# Design review: a minibinder against an Occultella BetR domain protein

The target was a BetR domain protein from Occultella, and the sequence used may represent a single domain.

Target sequence: MDEDSEARAVDATVTATVRGLAHSRRVTSASLAQLCGIGTSQMTARLNGRASWKLREVVLLARYFQVSLDDLVSGNVSLAPRPKR

The starting design was a helical minibinder of 67 residues: MSIVEEIIEKIIEKMLKSGRVDPEEFAEYVDTAVDKLEEKAGLDESSASIIRAALLELVRTLERIQA

This is the structural model for those sequences.
Amino acid sequence: MDEDSEARAVDATVTATVRGLAHSRRVTSASLAQLCGIGTSQMTARLNGRASWKLREVVLLARYFQVSLDDLVSGNVSLAPRPKR
Amino acid sequence: MSIVEEIIEKIIEKMLKSGRVDPEEFAEYVDTAVDKLEEKAGLDESSASIIRAALLELVRTLERIQA
């Protein structure tokens, strides 16, 4: 797997994980933008896969959601809907 | 060795010489260095993404050490 594909995979996983956590915890894209110190349109671009995450942003998001960087990058977080019983 | 690999190694070398790097400080250092390379040296977005992804792995390692 080439380096470009690996970088895109990491970026895509962060995006999916952040979207899942934001949905689960009812956090708006505007709140995420404020947390990261970027504009709302910039955050929307990241969440839609049109722009890459900066390392500072990944660190801030992990701290905000109280997950490790490893879990955030791997997608190994609890995002499951409430299971049927 | 590619220019991307050379940039990554240079950043890692500076981290090791500093003796102590907080994960947040290192992440900020990397972002600043890559932004300057994009602005001043014409580093393209694809290369910048590759460098950030590789160095994110190191930031994760620093976090684990300090946990």
């Amino acid at each position: 797997m080439d380096e470009d594909s690996e970088a895109r995979a990491v970026d895509a996983t962060v995006t999916a994980t952040v979207r899942g956590l934001a949905h689960s915890r009812r956090v708006t894209s505007a709140s995420l933008a404020q947390l990261c110190g970027i504009g709302t349109s910039q955050m929307t671009a990241r969440l839609n896969g049109r722009a890459s995450w900066k390392l500072r942003e990944v660190v801030l998001l992990a701290r905000y959601f109280q997950v490790s960087l490893d879990d955030l990058v791997s997608g190994n977080v609890s995002l499951a809907p409430r299971p049927k019983r | 060795m590619s220019i991307v690999e050379e940039i990554i190694e240079k950043i890692i070398e500076k981290m090791l010489k500093s003796g102590r790097v907080d994960p947040e400080e290192f992440a900020e250092y990397v972002d600043t260095a890559v932004d300057k390379l994009e602005e001043k040296a014409g580093l393209d977005e694809s290369s910048a993404s590759i460098i950030r992804a590789a160095l994110l792995e190191l930031v994760r390692t620093l976090e684990r050490i300090q946990a």

The site spanned the target's first helix, a stretch from Lys54 to Arg63, and a patch around Leu69 and Asp70. Binder helix 2 set acidic residues against target Lys54, Arg56 and Arg63 and covered target Leu55. Binder helix 3 ran from target Asp4 and Ala7 to Leu69, Asp70 and Val73.

All outcomes were computed from predicted structures, and nothing was measured. Each variant was compared with the parent sequence, meaning the best design at that point. Mutations always refer to the binder.

## The acidic face of helix 2

The first variant combined E24Q and D35Q and scored far below the parent sequence. Binder Glu24 had formed a salt bridge with target Arg63, and binder Asp35 another with target Lys54. Glutamine can hydrogen-bond but has no charge, so losing these pairs was a plausible cause. The variant could not be placed reliably on the target, and neither mutation was tested alone.

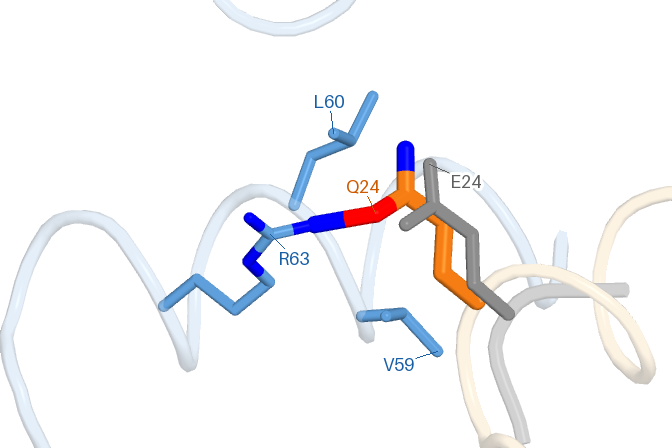
E24Q beside target Val59, Leu60 and Arg63, with the old side chain in gray, the new one in orange and target residues in blue. Each close-up shows one of several predicted models, with close polar atoms joined by dashes; the description keeps to bonds found in a majority of the models.

Pairing E24W with S49Y also scored far below the parent sequence, and gave no dependable complex. Tryptophan removed the charge facing target Arg63, while tyrosine put a large ring where binder Ser49 had only grazed target Ala7 and Ser52. Lost attraction, crowding or both could have been responsible.

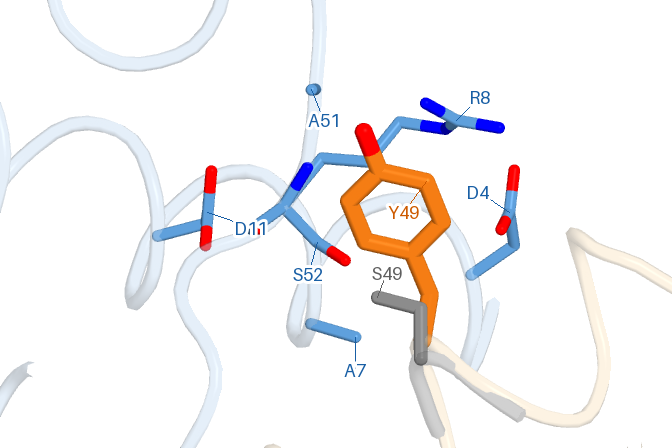
S49Y with target Asp4, Ala7, Arg8, Asp11 and Ser52.

## Helix 3 opposite target Ala7 and Lys54

A53S, made alone, scored far below the parent sequence. Binder Ala53 had rested against target Ala7, methyl against methyl. An added hydroxyl may have been poorly accommodated there, but the predicted arrangement was too uncertain to show why so small a change cost so much.

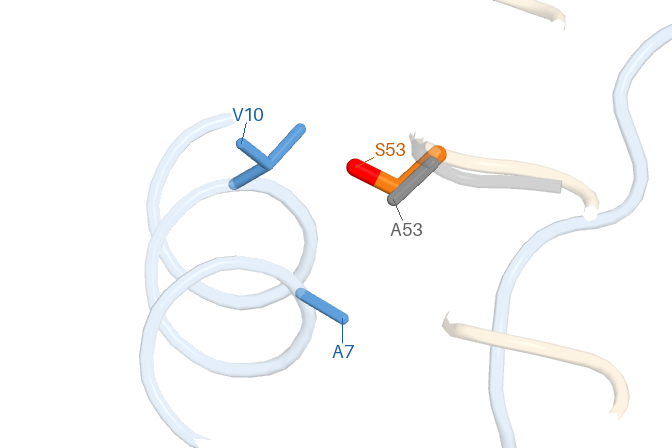
A53S next to target Ala7 and Val10.

The single mutation R52Q likewise scored far below the parent sequence. Binder Arg52 had lain against target Lys54 and Leu55, with its positive charge close to the lysine's. Glutamine removed that apparent repulsion, yet no convincing binding mode remained. This suggested that the packing of the long arginine side chain outweighed any charge penalty.

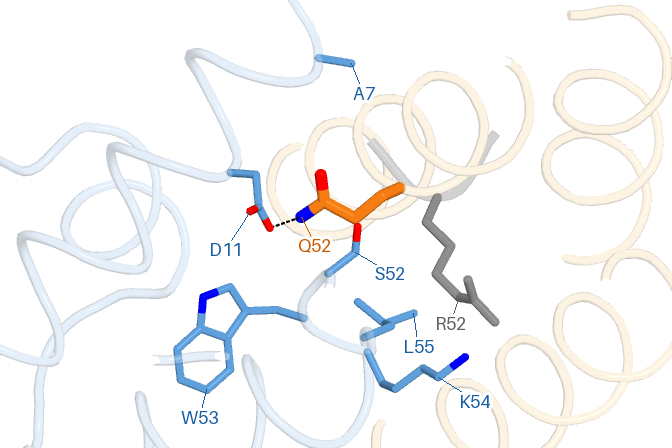
R52Q among target Asp11, Trp53, Lys54 and Leu55.

With S49L, the design scored above the parent sequence. Where binder Ser49 had hardly reached the target, Leu49 nestled against Ala7, Arg8 and Asp11 on the target's first helix. Even charged residues offer nonpolar carbons near the backbone, and leucine probably covered these along with the alanine. S49L was carried forward.

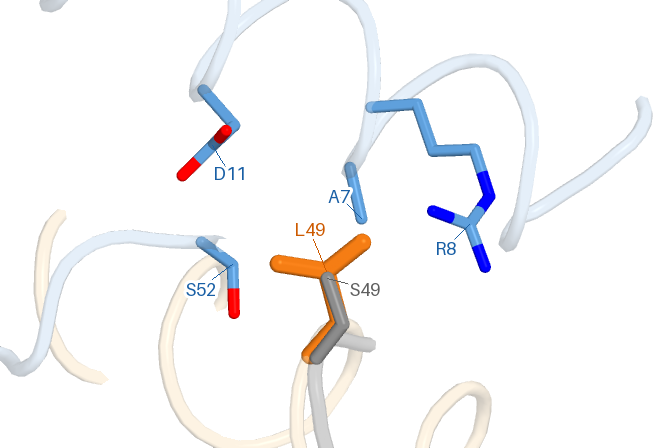
S49L with target Ala7, Arg8, Asp11 and Ser52.

## Binder position 49 and the interface rim

E24R together with L49K scored far below the new parent sequence. Binder Arg24 still touched target Arg63, but a salt bridge had become a meeting of like charges. Binder Lys49 kept contact with target Ala7 and hydrogen-bonded to target Ser52, while giving up the packing against target Arg8 and Asp11. Either change could have hurt, and new salt bridges from binder Asp31 and Asp35 to target Arg56 did not compensate.

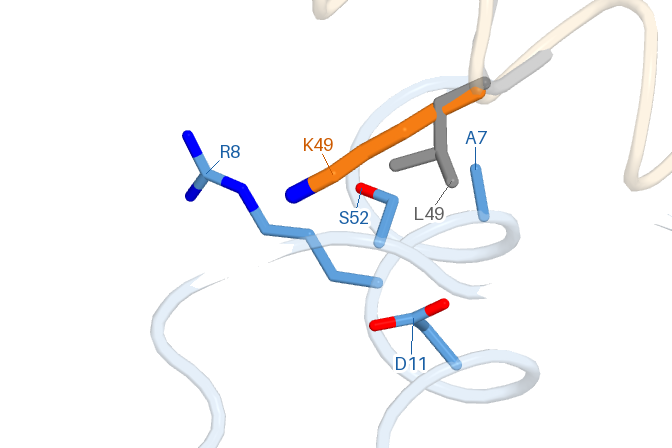
L49K beside target Ala7, Arg8, Asp11 and Ser52.

A variant carrying D35W and L49Y scored far below the parent sequence, with no trustworthy placement. It removed both the acid paired with target Lys54 and the leucine lying on the target's first helix. Tyrosine at binder position 49 had now appeared in two poor variants, but both also sacrificed a salt bridge, so the ring could not be blamed alone.

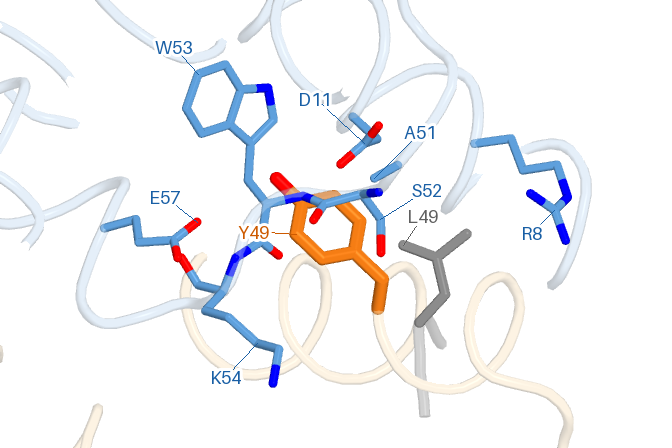
L49Y laid onto the earlier design's pose, near target Arg8, Asp11, Ser52, Trp53 and Lys54.

P23W with S46N scored far below the parent sequence as well. Binder Pro23 had made no consistent contact, whereas Trp23 reached target Val59, and binder Ala27 gained contact with target Arg56. At binder position 46, a hydrogen bond to target Asp4 was exchanged for one to target Arg8. These contacts did not explain so large a drop.

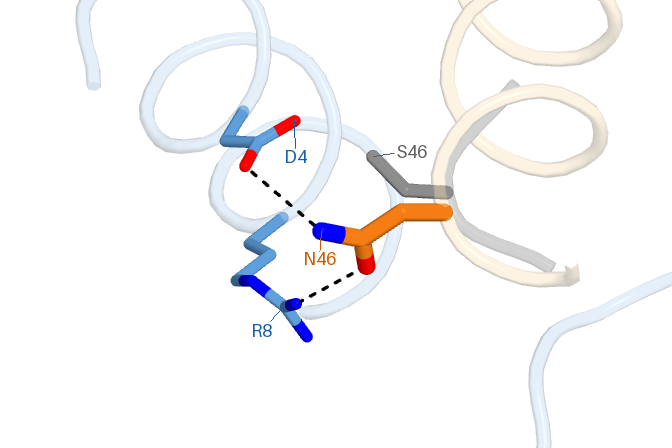
S46N with target Asp4 and Arg8.

Combining L49F and R60K gave a score far below that of the parent sequence. Binder Phe49 lay against target Ala7, Val10 and Asp11 but no longer Arg8. Binder Lys60 kept the salt bridge to target Asp70 but lost contact with target Val73. Two further links disappeared, from binder Ser46 to target Asp4 and from binder Arg64 to target Asp70, although binder Glu24 and Ala27 gained contacts with target Arg56. Losses at both ends of helix 3 suggested that it sat less well, through either mutation or both.

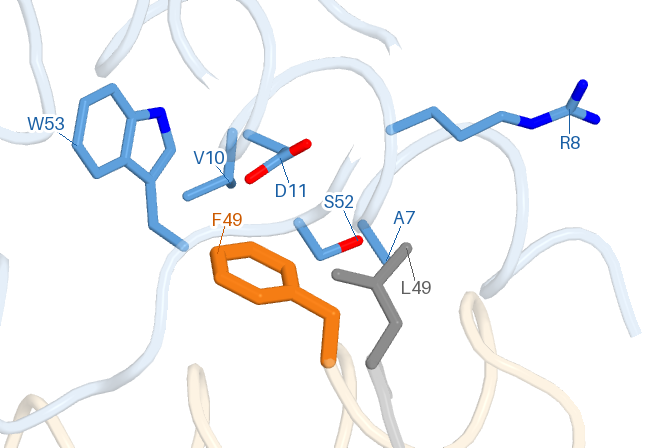
L49F among target Ala7, Arg8, Val10 and Asp11.

## The middle of helix 3 and its neighbors

V4K and A53N together scored above the parent sequence. Binder Asn53 kept the contact with target Ala7 and extended to Val10. Binder Lys4 just brushed target Glu3, where valine had made no stable contact. Elsewhere, binder Ala27 met target Arg56, and binder Glu57 came close to the like charge of target Glu6.

Given the earlier A53S result, reach may have mattered more than polarity at position 53, although the background now included Leu49 and the lysine may also have helped. Both mutations were kept.

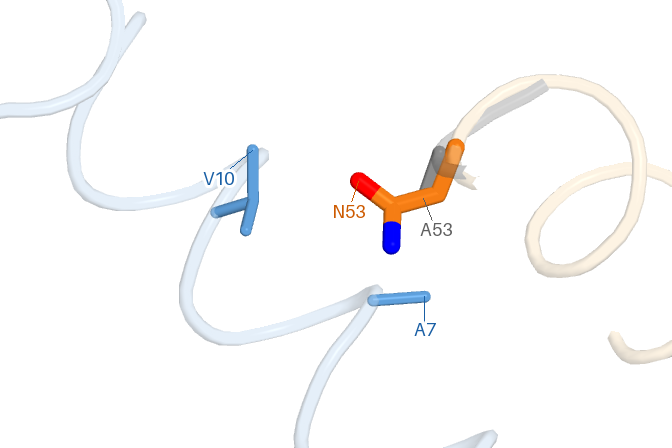
A53N next to target Ala7 and Val10.

The V30G and R52A variant scored far below the updated parent sequence, and its position on the target was uncertain. Binder Val30 had covered target Leu55, and binder Arg52 had leaned on target Lys54. Both truncations removed packing surface, and glycine may also have destabilized helix 2.

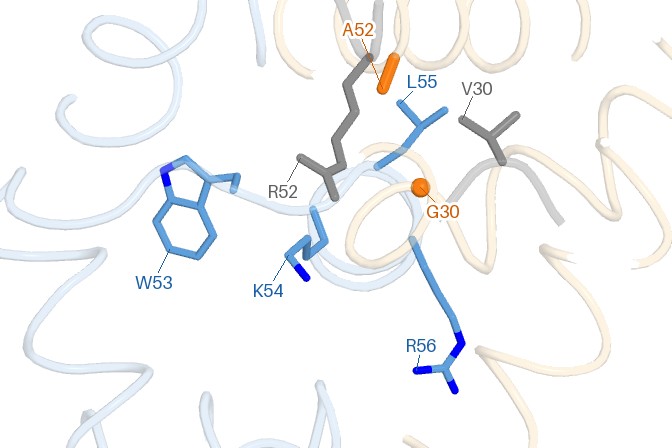
R52A and V30G laid onto the earlier design's pose, with target Trp53, Lys54, Leu55 and Arg56.

On its own, R52S scored far below the parent sequence. Binder Ser52 lost the contact with target Lys54 and only skimmed target Leu55, while binder Glu63 lost its hydrogen bond to the backbone of target Leu69. New salt bridges, from binder Lys4 to target Glu3 and binder Glu38 to target Lys54, did not make up the difference. As with R52Q, arginine's length seemed more valuable than relief from repulsion.

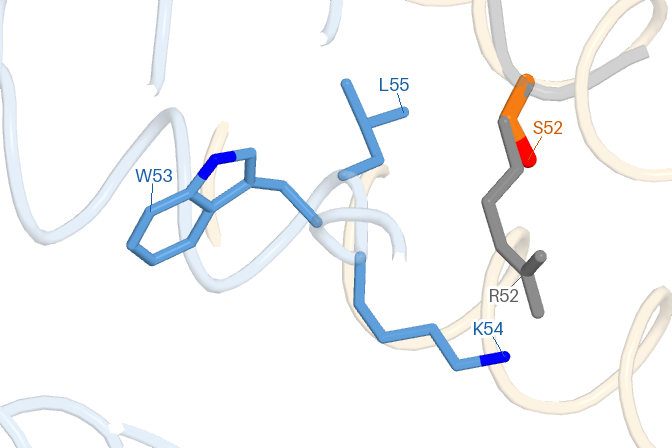
R52S beside target Trp53, Lys54 and Leu55.

P23L plus E57K scored above the parent sequence. Reversing the charge at binder position 57 turned a like-charge approach to target Glu6 into a salt bridge. Binder Leu23 only lightly touched target Val59, much as proline had. Binder Glu24 also gained a salt bridge to target Arg56, while binder Arg60 lost its packing against target Asp70 but kept their ion pair. The charge reversal was the likelier explanation, though it was not isolated. Both mutations were carried forward.

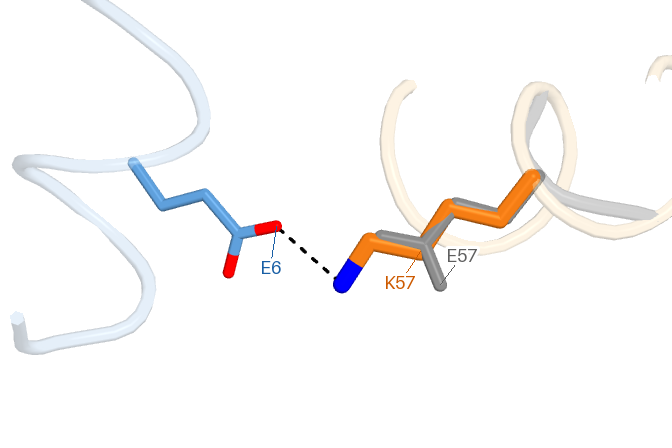
E57K with target Glu6.

## Around target Leu55, Leu69 and Ala7

L55V scored about level with the parent sequence. The binder's Leu55 had made only glancing contact with the target's Leu55, and valine packed against it more fully. The added contact brought no clear predicted benefit, and the mutation was not kept.

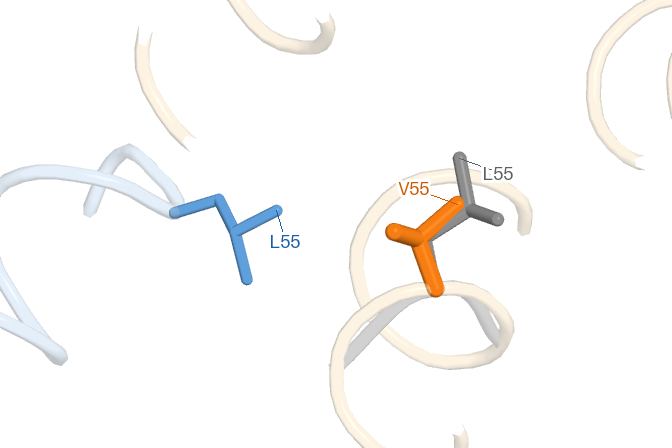
Binder mutation L55V beside target Leu55.

S46A with V59L left the score essentially unchanged from the parent sequence. Binder Ala46 lost the hydrogen bond to target Asp4, binder position 59 switched its packing from target Leu69 to Leu55, and binder Glu63 picked up target Ser68. The hydrogen bond was therefore either dispensable or offset by the new packing. Neither mutation was retained.

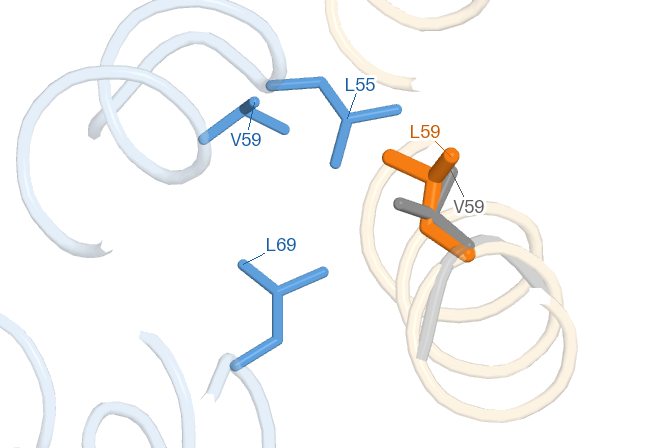
Binder mutation V59L with target Leu55, Val59 and Leu69.

K36G combined with L55V scored on a par with the parent sequence. Binder Val55 again met target Leu55, and binder position 36 made no lasting target contact as either lysine or glycine. Glycine appeared to be tolerated at this position outside the interface, and the parent sequence stayed as it was.

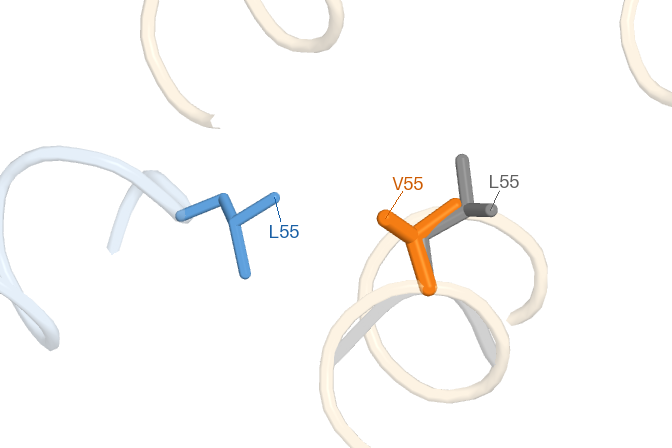
L55V in the variant with K36G, beside target Leu55.

L23Y and L49M together scored far below the parent sequence and yielded no reliable complex. Binder Leu23 had been at the margin near target Val59, while binder Leu49 had fitted against target Ala7, Arg8 and Asp11. Flexible methionine may have matched that surface less well than branched leucine. The ring at position 23 was also a suspect, since the variant containing P23W had fared poorly too.

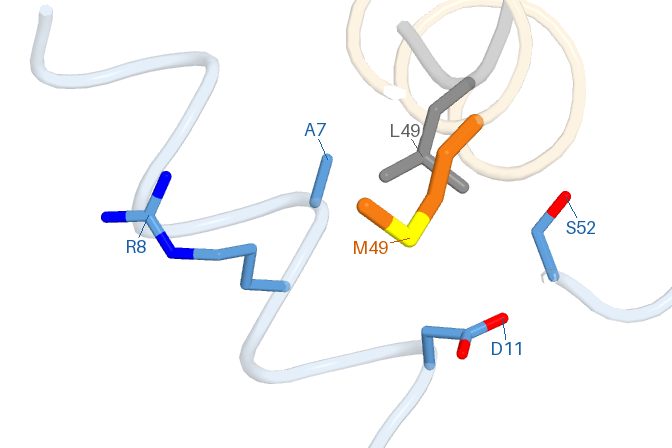
L49M with target Ala7, Arg8, Asp11 and Ser52.

## The interface as a whole

The best design carried V4K, P23L, S49L, A53N and E57K. It scored far above the starting design, and its interface was predicted with confidence.

Final sequence: MSIKEEIIEKIIEKMLKSGRVDLEEFAEYVDTAVDKLEEKAGLDESSALIIRNALLKLVRTLERIQA

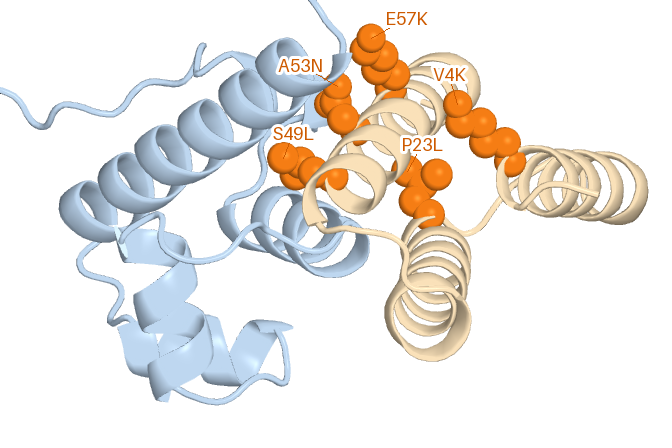
The whole final complex, with the target in pale blue, the binder in pale orange and side chains that differ from the start as orange spheres.

On binder helix 2, the predictions favored acids facing the target's basic stretch: Glu24 paired with target Arg56 and Arg63, Asp35 paired with target Lys54, and Asp31 hydrogen-bonded to the backbone of target Leu55 and Arg56. Compact nonpolar side chains at binder positions 27 and 30, together with binder Leu56, covered target Leu55.

On binder helix 3, the best-supported preferences were leucine at 49 and arginine at 52, each established by single mutations. Asparagine at 53, reaching target Val10, and lysine at 57, facing target Glu6, were favored only as parts of double mutations. Binder Arg60, Glu63 and Arg64 held the target's Leu69 and Asp70 patch through packing, salt bridges and a backbone hydrogen bond. Binder positions 36, 46, 55 and 59 offered some latitude.

The predictions argued against shortening binder Arg52 to relieve its apparent repulsion, and against serine at 53. With less certainty, because the mutations came in pairs, they also disfavored removing the acids at binder positions 24 and 35, replacing Leu49, and placing aromatic rings at 23, glycine at 30, asparagine at 46 or lysine at 60.